# Editing a nanobody against a core-binding domain protein

The starting design is a nanobody that sits against a largely helical surface of a core-binding (CB) domain-containing protein from Actinomycetes.

Target: MTEPQREQLAEAQAELLRALLAGGPTPSGFDPERLRVEADALLAKRRRVVAMLEPDARAELDDDFVQLFNEYARTNPRQVGTRAREDAAGFVEWARGQGRLERPRTRWWTFRRATGNGR

Starting nanobody: QVQLVESGGGMVQPGGSLRLSCAASGFTFDIYIDSWVRRAPGKGPEWVSTILGETGITYYADSVKGRFTISRDNAKNTLYLQMNSLKPEDTALYYCARVSFDDDSGDIYNHWGQGTQVTVSS

Computed backbone of the complex, before any changes:
Amino acid sequence: MTEPQREQLAEAQAELLRALLAGGPTPSGFDPERLRVEADALLAKRRRVVAMLEPDARAELDDDFVQLFNEYARTNPRQVGTRAREDAAGFVEWARGQGRLERPRTRWWTFRRATGNGR
Amino acid sequence: QVQLVESGGGMVQPGGSLRLSCAASGFTFDIYIDSWVRRAPGKGPEWVSTILGETGITYYADSVKGRFTISRDNAKNTLYLQMNSLKPEDTALYYCARVSFDDDSGDIYNHWGQGTQVTVSS
Repeated sequence: MTEPQREQLAEAQAELLRALLAGGPTPSGFDPERLRVEADALLAKRRRVVAMLEPDARAELDDDFVQLFNEYARTNPRQVGTRAREDAAGFVEWARGQGRLERPRTRWWTFRRATGNGR
Repeated sequence: QVQLVESGGGMVQPGGSLRLSCAASGFTFDIYIDSWVRRAPGKGPEWVSTILGETGITYYADSVKGRFTISRDNAKNTLYLQMNSLKPEDTALYYCARVSFDDDSGDIYNHWGQGTQVTVSS
């Protein structure tokens, strides 16, 4: 199958993927309530992955993590073929820009510099 | 290496039945959204059916509703399309498609098979 043929086939499914991943309209023939349940499950998975990739940010946000991630995700939909580490970094930068995450403060950084310079 | 391979196509008379299979290999995820898409001669691709990964809920295009049934056997890693009461307008190259969600990397992938030909003719 050629690349243009693959792209045409992907376009035939794109409306469903936008509805599931990016808040797009429900395609004809789909039940919006059931599609929302699936979209929510996919959002929860995306949130779990970000928590695993950014454990310090997850821990700092604590009880606020779910609400803040859902706010971020609403305006920053995942796209097919994108990497989760980029998504996680994007969330952290977004949360810092919102004033909801502090810049990292680490005394281990100061300790590592002192010991590493002895080489 | 991930792969989708369709099979089960062929020539049947109107009113006949076929069962298409899509064998998946190399996938390491638990959540998949699987679809059948067809391309008829001289036409663009047409969505046929989808089975949702988390819920298992199925959807069908109006043109096939009541005649086609999508199913998935996760133990065999195989997607099926049972096609009954076939009509000449069902003649097409049928592709399976999978959107997969990688828990480890969190990446989202869209994969397609090579297609299997279904011909409904007298």

All structures and outcomes here are computed, not measured, and real binding may differ. Numbering is sequential along each chain, and residues belong to the nanobody unless marked as the target's.

Of the three binding loops, CDR1 hydrogen-bonds to target Gln13, CDR2 gathers around target Glu38, and CDR3 reaches from target Leu21 and Lys45 to the loop containing target Arg78. Framework residues cover the target's amino-terminal end.

## Design 1

The edits are lysine in place of Thr55, aspartate in place of Ile57, and glutamate in place of both Asp102 and Asp103. Together they are predicted to be helpful, making this the current lead.

Asp57 turns packing against target Arg34 into a salt bridge, while Val37 and Thr50 gain packing. However, Asp57 lies near the like-charged target Glu38, Lys55 loses its hydrogen bonds to that residue, and Glu103 loses salt bridges to target Lys45 and Arg48. The contacts do not readily explain the gain.

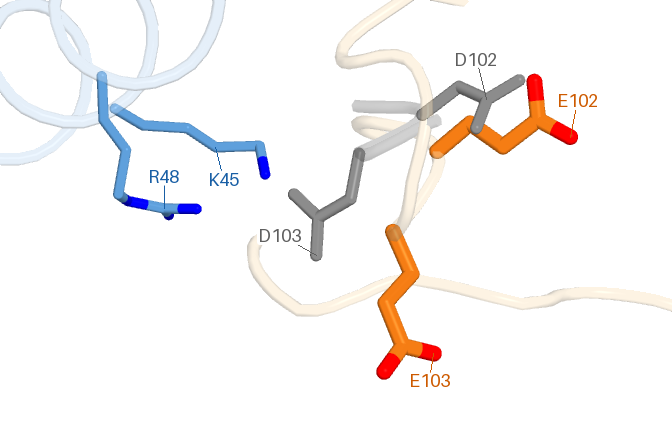
Glutamate in place of Asp102 and Asp103, with old side chains gray, new ones orange, and target Lys45 and Arg48 blue. In every panel, a dashed line is a polar contact in that particular model; the text goes by what most predictions agree on, which may be fewer bonds.

## Design 2

This design has asparagine in place of Leu52, leucine in place of Tyr59, serine in place of Ala97 and isoleucine in place of Ser105. It is strongly disfavored by the calculation.

Asn52 only grazes target Glu38, where leucine packed, and Leu59 keeps target Phe30 but loses target Asp31. The nanobody shifts, and Asp57 loses its salt bridge as Asp107 gains one. Reduced CDR2 packing may be responsible.

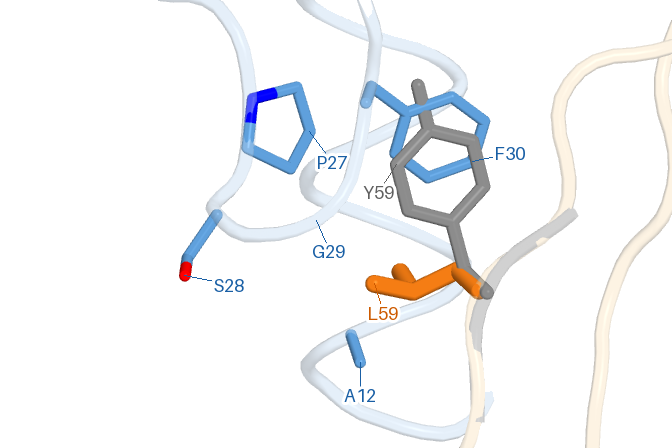
Leucine in place of Tyr59 near target Gly29 and Phe30, with the old binder laid onto the new pose.

## Design 3

Phenylalanine in place of Ile31, valine in place of Thr50, arginine in place of Asp107 and leucine in place of Ile108 are predicted to destabilize the complex greatly.

Arg107 loses a hydrogen bond to the backbone of target Ala84, and Leu108 loses backbone pairing with target Gly81. Val50 leaves target Leu16, while Phe31 keeps the old contacts. A loosened CDR3 is a plausible cause.

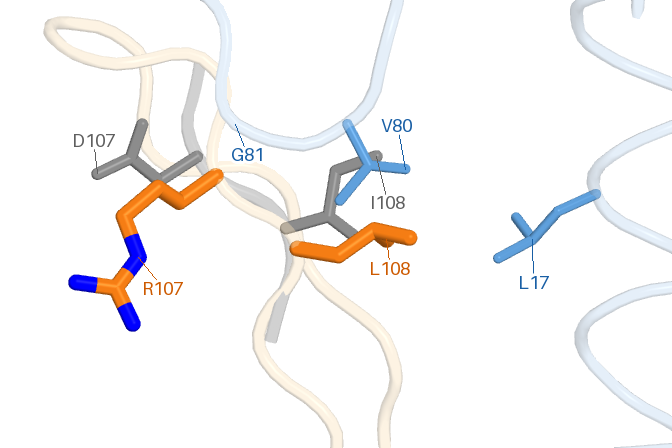
Leucine in place of Ile108 and arginine in place of Asp107 near target Val80 and Gly81, with the old binder overlaid.

## Design 4

Here asparagine stands in place of both Leu52 and Ile108, aspartate in place of Gly53 and glutamine in place of Tyr59. The set is predicted to be very harmful.

No reliable pose emerges, so the new contacts are unknown. Ile108 had rested against target Leu21, Arg78 and Val80, a partly nonpolar patch that probably suits a small amide poorly.

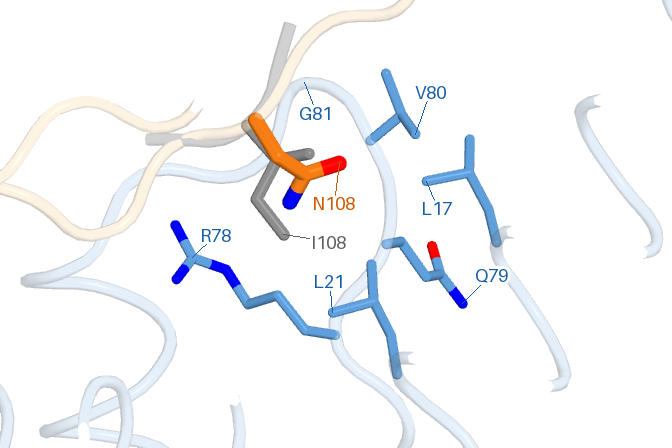
Asparagine in place of Ile108, with target Leu21, Arg78 and Val80.

## Design 5

With leucine in place of both Asp57 and Phe101, serine in place of Gly106 and valine in place of Ile108, the design is disfavored by the calculation.

Leu57 trades a salt bridge for packing. Leu101 no longer reaches target Leu42 or Lys45, and Val108 loses target Leu21 and Arg78. The smaller side chains appear to underfill the surface, although Ser106 adds contact with target Val49.

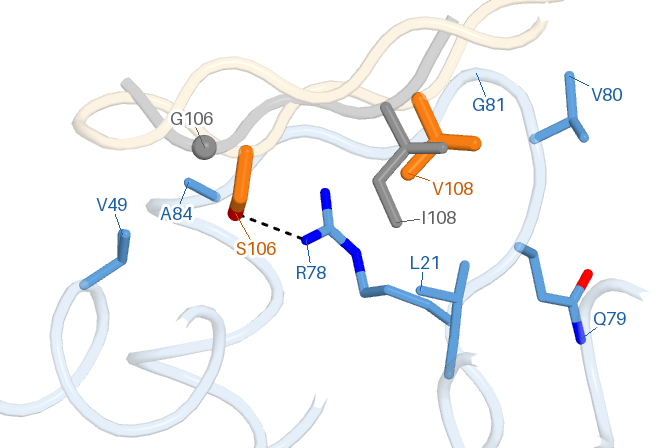
Valine in place of Ile108 and serine in place of Gly106, near target Val49, Arg78 and Val80.

## Design 6

Tyrosine in place of Ile31 accompanies asparagine in place of Asp34, serine in place of Gly53 and leucine in place of Asp57. These are predicted to destabilize the complex severely.

The nanobody cannot be placed with confidence. Tyrosine may fit poorly where Ile31 met target Leu42 and Lys45, and leucine cannot form the salt bridge to target Arg34, but the cause is uncertain.

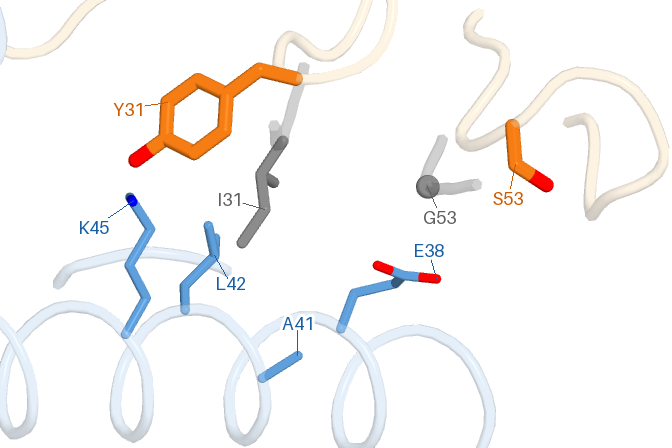
Tyrosine in place of Ile31 and serine in place of Gly53, laid onto the earlier pose near target Glu38, Leu42 and Lys45.

## Design 7

This design has serine in place of Gly53, threonine in place of Lys55, isoleucine in place of Asp57 and tyrosine in place of Phe101. It is favored by the calculation and becomes the current lead, retaining Glu102 and Glu103.

The pose shifts. Thr55 and Ile57, both starting residues restored, pack against target Val37. Thr55 and the Ser53 backbone hydrogen-bond to target Glu38, now free of the nearby Asp57 charge. Tyr101 keeps target Leu21 and exchanges target Leu42 and Lys45 for packing and a hydrogen bond with target Arg78, a dual role suited to a ring bearing a hydroxyl. Ile33 also gains target Leu16 and Leu17. No single edit can be credited.

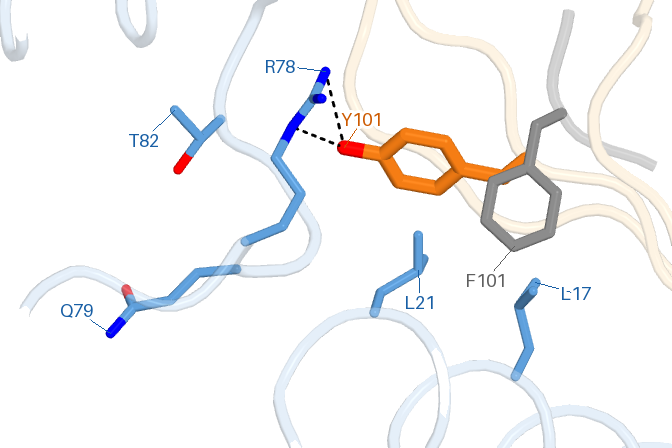
Tyrosine in place of Phe101 near target Leu21 and Arg78, with the old binder laid onto the new pose.

## Design 8

Leucine in place of Asp30, valine in place of Thr50, serine in place of Tyr59 and histidine in place of Glu103 are predicted to be very harmful.

Uncharged Leu30 forfeits a salt bridge to target Lys45. Ser59 bonds to the backbone of target Gly29 but falls short of target Arg34 and Leu35, which tyrosine reached. His103 gains packing yet loses backbone pairing with target Ala84. The losses seem to outweigh the new contacts.

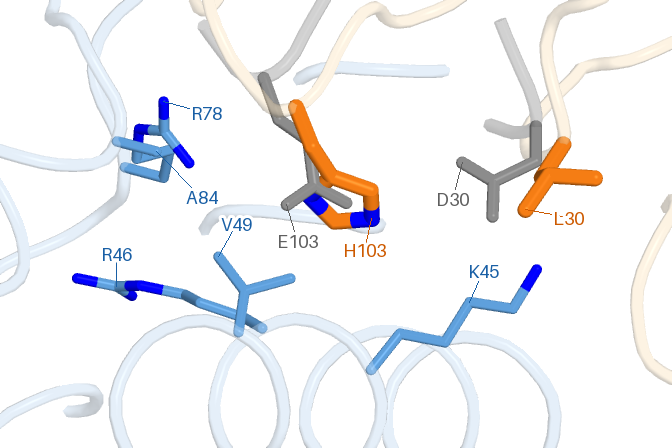
Histidine in place of Glu103 and leucine in place of Asp30, near target Lys45, Val49 and Arg78.

## Design 9

The edits are leucine in place of both Ile31 and Ile33, valine in place of Tyr59 and serine in place of Gly106. The calculation strongly disfavors them.

There is no dependable pose to inspect. In the current lead, Ile33 lies against target Leu16, Leu17 and Leu20, and Gly106 pairs with the backbone of target Gly81. Altered shape at these sites, or loss of the Tyr59 ring, could spoil the fit.

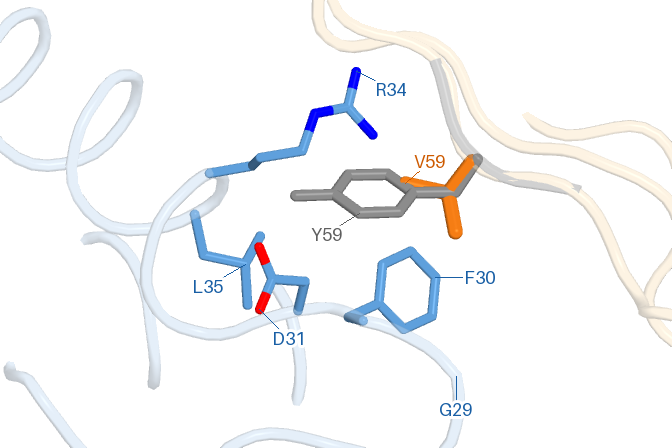
Valine in place of Tyr59, laid onto the earlier pose near target Phe30, Arg34 and Leu35.

## Design 10

Leucine in place of Ile31 joins isoleucine in place of both Glu54 and Thr55, and alanine in place of Gly106. The combination is predicted to destabilize the complex markedly.

Nonpolar Ile54 and Ile55 lose, respectively, the salt bridge to target Lys45 and the side-chain hydrogen bond to target Glu38. Ala106 loses its backbone bond to target Gly81. This charged helix face appears to need polar partners.

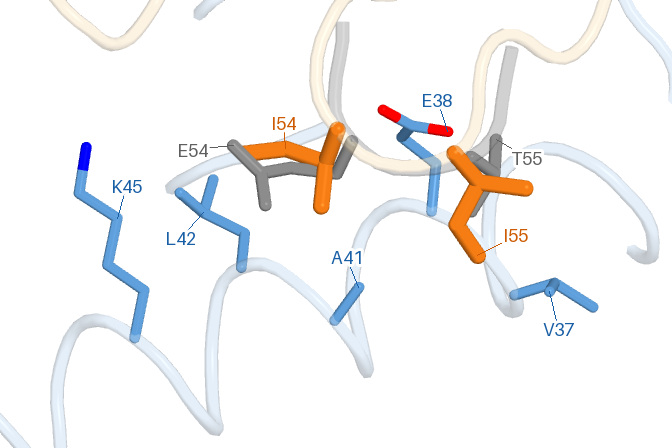
Isoleucine in place of Glu54 and Thr55, beside target Val37, Glu38 and Lys45.

## Design 11

With valine in place of Ile31, threonine in place of Ser53, and leucine in place of both Thr58 and Tyr101, the design is heavily disfavored by the calculation.

In a shifted pose, Leu101 loses target Leu21 and Arg78, and Val31 loses target Leu42. Backbone bonds from positions 53 and 58 to target Glu38 and Arg34 also disappear. New hydrogen bonds elsewhere apparently cannot compensate.

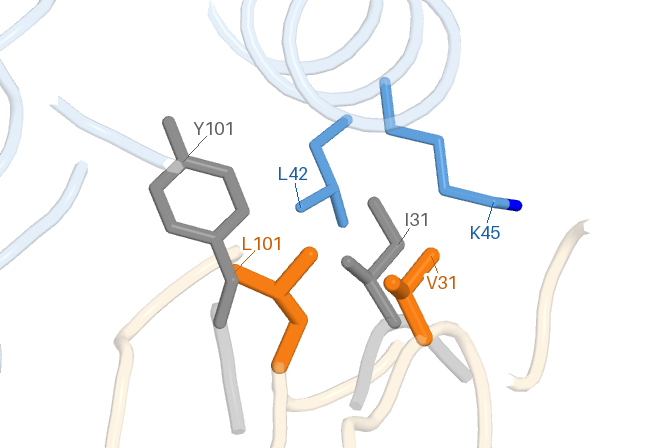
Leucine in place of Tyr101 and valine in place of Ile31 near target Leu42 and Lys45, with the old binder overlaid.

## Design 12

Serine in place of Asp30, alanine in place of Val99, phenylalanine in place of Ser105 and arginine in place of Ile108 are predicted to be harmful.

Ser30 gives up the salt bridge to target Lys45, and the shorter Ala99 misses target Leu17. Arg108 leaves target Val80 and brings positive charge near target Arg18, where repulsion is likely.

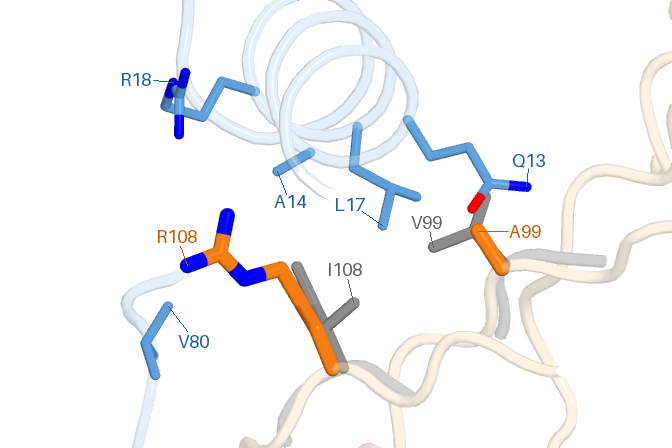
Arginine in place of Ile108 and alanine in place of Val99, near target Leu17, Arg18 and Val80.

## Design 13

This design carries tryptophan in place of Ser100, aspartate in place of Tyr101, glutamine in place of Glu103 and isoleucine in place of Asp104. It is strongly disfavored by the calculation.

Asp101 forms a salt bridge with target Arg78 but lacks the ring's packing there and on target Leu21. Gln103 loses backbone bonds to target Arg78 and Ala84, and Ile31 loses its packing. The new charge pair seems a poor exchange.

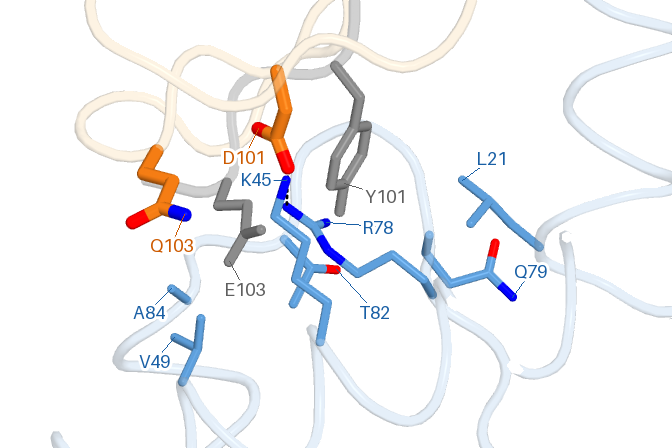
Glutamine in place of Glu103 and aspartate in place of Tyr101, near target Leu21, Arg78 and Ala84.

## Design 14

Asparagine in place of Ser53, isoleucine in place of Ser100, and tryptophan in place of both Ile57 and Tyr101 are predicted to destabilize the complex.

Trp101 extends its packing to target Gln79 and Val80 but lacks tyrosine's hydrogen bond to target Arg78. Asn53 loses its backbone bond to target Glu38, and Trp57 loses target Val37. Asp30, Thr58 and Glu103 also shed polar contacts, perhaps because the added bulk disturbs the fit.

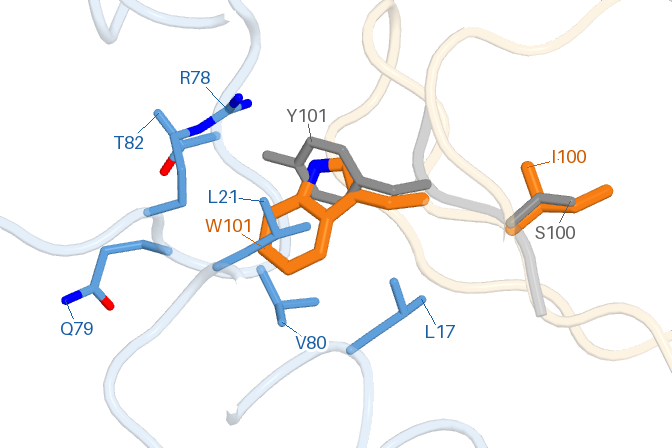
Tryptophan in place of Tyr101 and isoleucine in place of Ser100, near target Leu17, Leu21 and Arg78.

## Design 15

Here histidine stands in place of both Tyr59 and Gly106, serine in place of Tyr101 and phenylalanine in place of Asn110. The edits are predicted to be highly harmful.

The nanobody moves, and His106 makes broad contact, including a hydrogen bond to target Asp87. However, His59 loses target Arg34, Ser101 trades the ring's contacts for a bond to target Lys45, and Phe110 loses target Ala10 and Gln13. These scattered losses probably dominate.

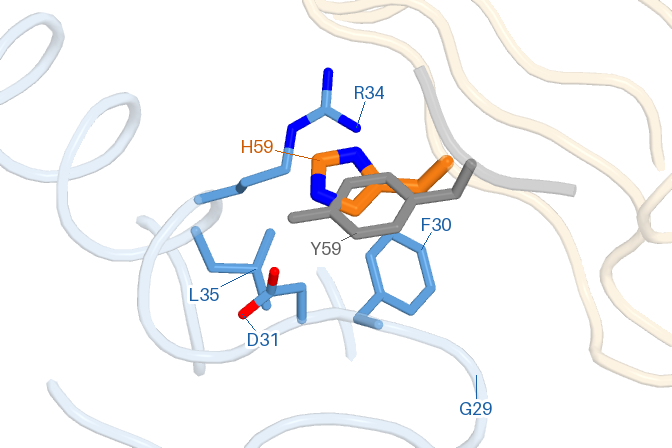
Histidine in place of Tyr59, beside target Phe30, Arg34 and Leu35.

## Design 16

The edits are tyrosine in place of both Val99 and Ser105, isoleucine in place of Asp104 and leucine in place of Asp107. The calculation disfavors them.

Tyr99 gains target Ala14 as Ile108 loses it, and Ile104 takes over backbone pairing with target Ala84 from Glu103. Tyr105 meets target Arg83, but Asp30 loses its salt bridge. Contacts are largely exchanged and give no clear explanation.

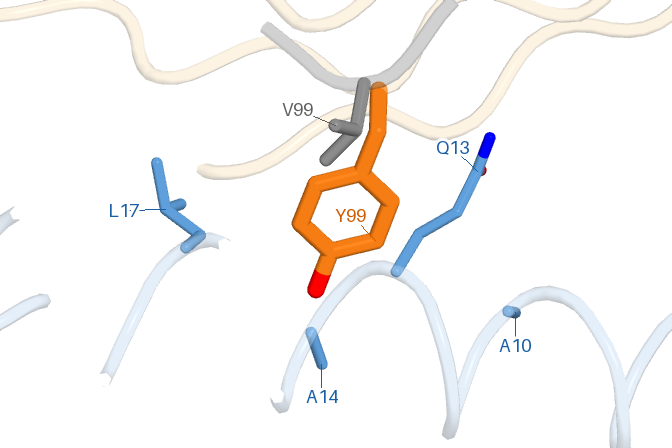
Tyrosine in place of Val99, beside target Gln13, Ala14 and Leu17.

## Design 17

Aspartate in place of Ile31, asparagine in place of Leu52, alanine in place of Tyr59 and isoleucine in place of Asp104 are predicted to destabilize the complex greatly.

The pose is too uncertain to read. Ile31, Leu52 and Tyr59 had packed along the target from its Phe30 to its Lys45, and charged, polar or tiny replacements plausibly remove that support.

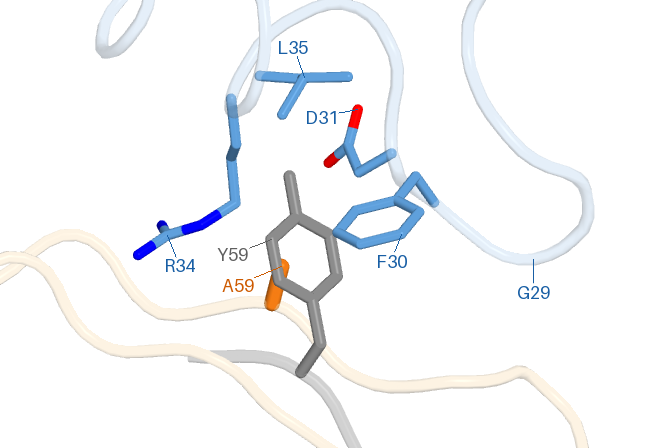
Alanine in place of Tyr59, with target Phe30, Arg34 and Leu35.

## What the predictions favor

Design 7 is the best overall: QVQLVESGGGMVQPGGSLRLSCAASGFTFDIYIDSWVRRAPGKGPEWVSTILSETGITYYADSVKGRFTISRDNAKNTLYLQMNSLKPEDTALYYCARVSYEEDSGDIYNHWGQGTQVTVSS

It differs from the start by serine in place of Gly53, tyrosine in place of Phe101, and glutamate in place of Asp102 and Asp103. The calculation strongly favors it over the start, with moderate confidence in its interface.

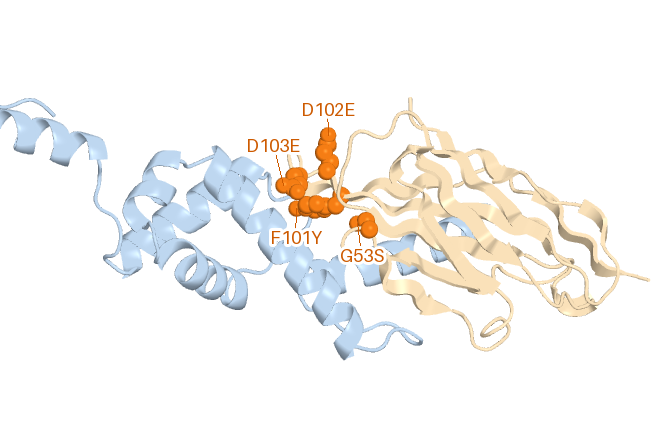
The final complex, with the target pale blue, the nanobody pale orange and side chains that differ from the start as orange spheres.

Because the edits come in groups, preferences at single positions are inferences. In CDR1 and CDR2, the predictions favor nonpolar packing from Ile31, Ile33, Leu52 and Ile57, with Tyr59 spanning target Phe30, Arg34 and Leu35. Every design replacing Ile31 or Tyr59 is strongly disfavored. Nearby charges call for polar partners: acidic Asp30 and Glu54 for target Lys45, and the Thr55 hydroxyl and CDR2 backbone for target Glu38.

In CDR3, the predictions favor tyrosine at 101 against target Leu21 and Arg78, nonpolar Val99 and Ile108 against target Leu17, and backbone bonds from Glu103 and Gly106 to target Arg78, Gly81 and Ala84. They argue against shrinking the aromatic residues, enlarging Gly106, putting polar or positive side chains at 108, and adding packing at the expense of existing hydrogen bonds and salt bridges.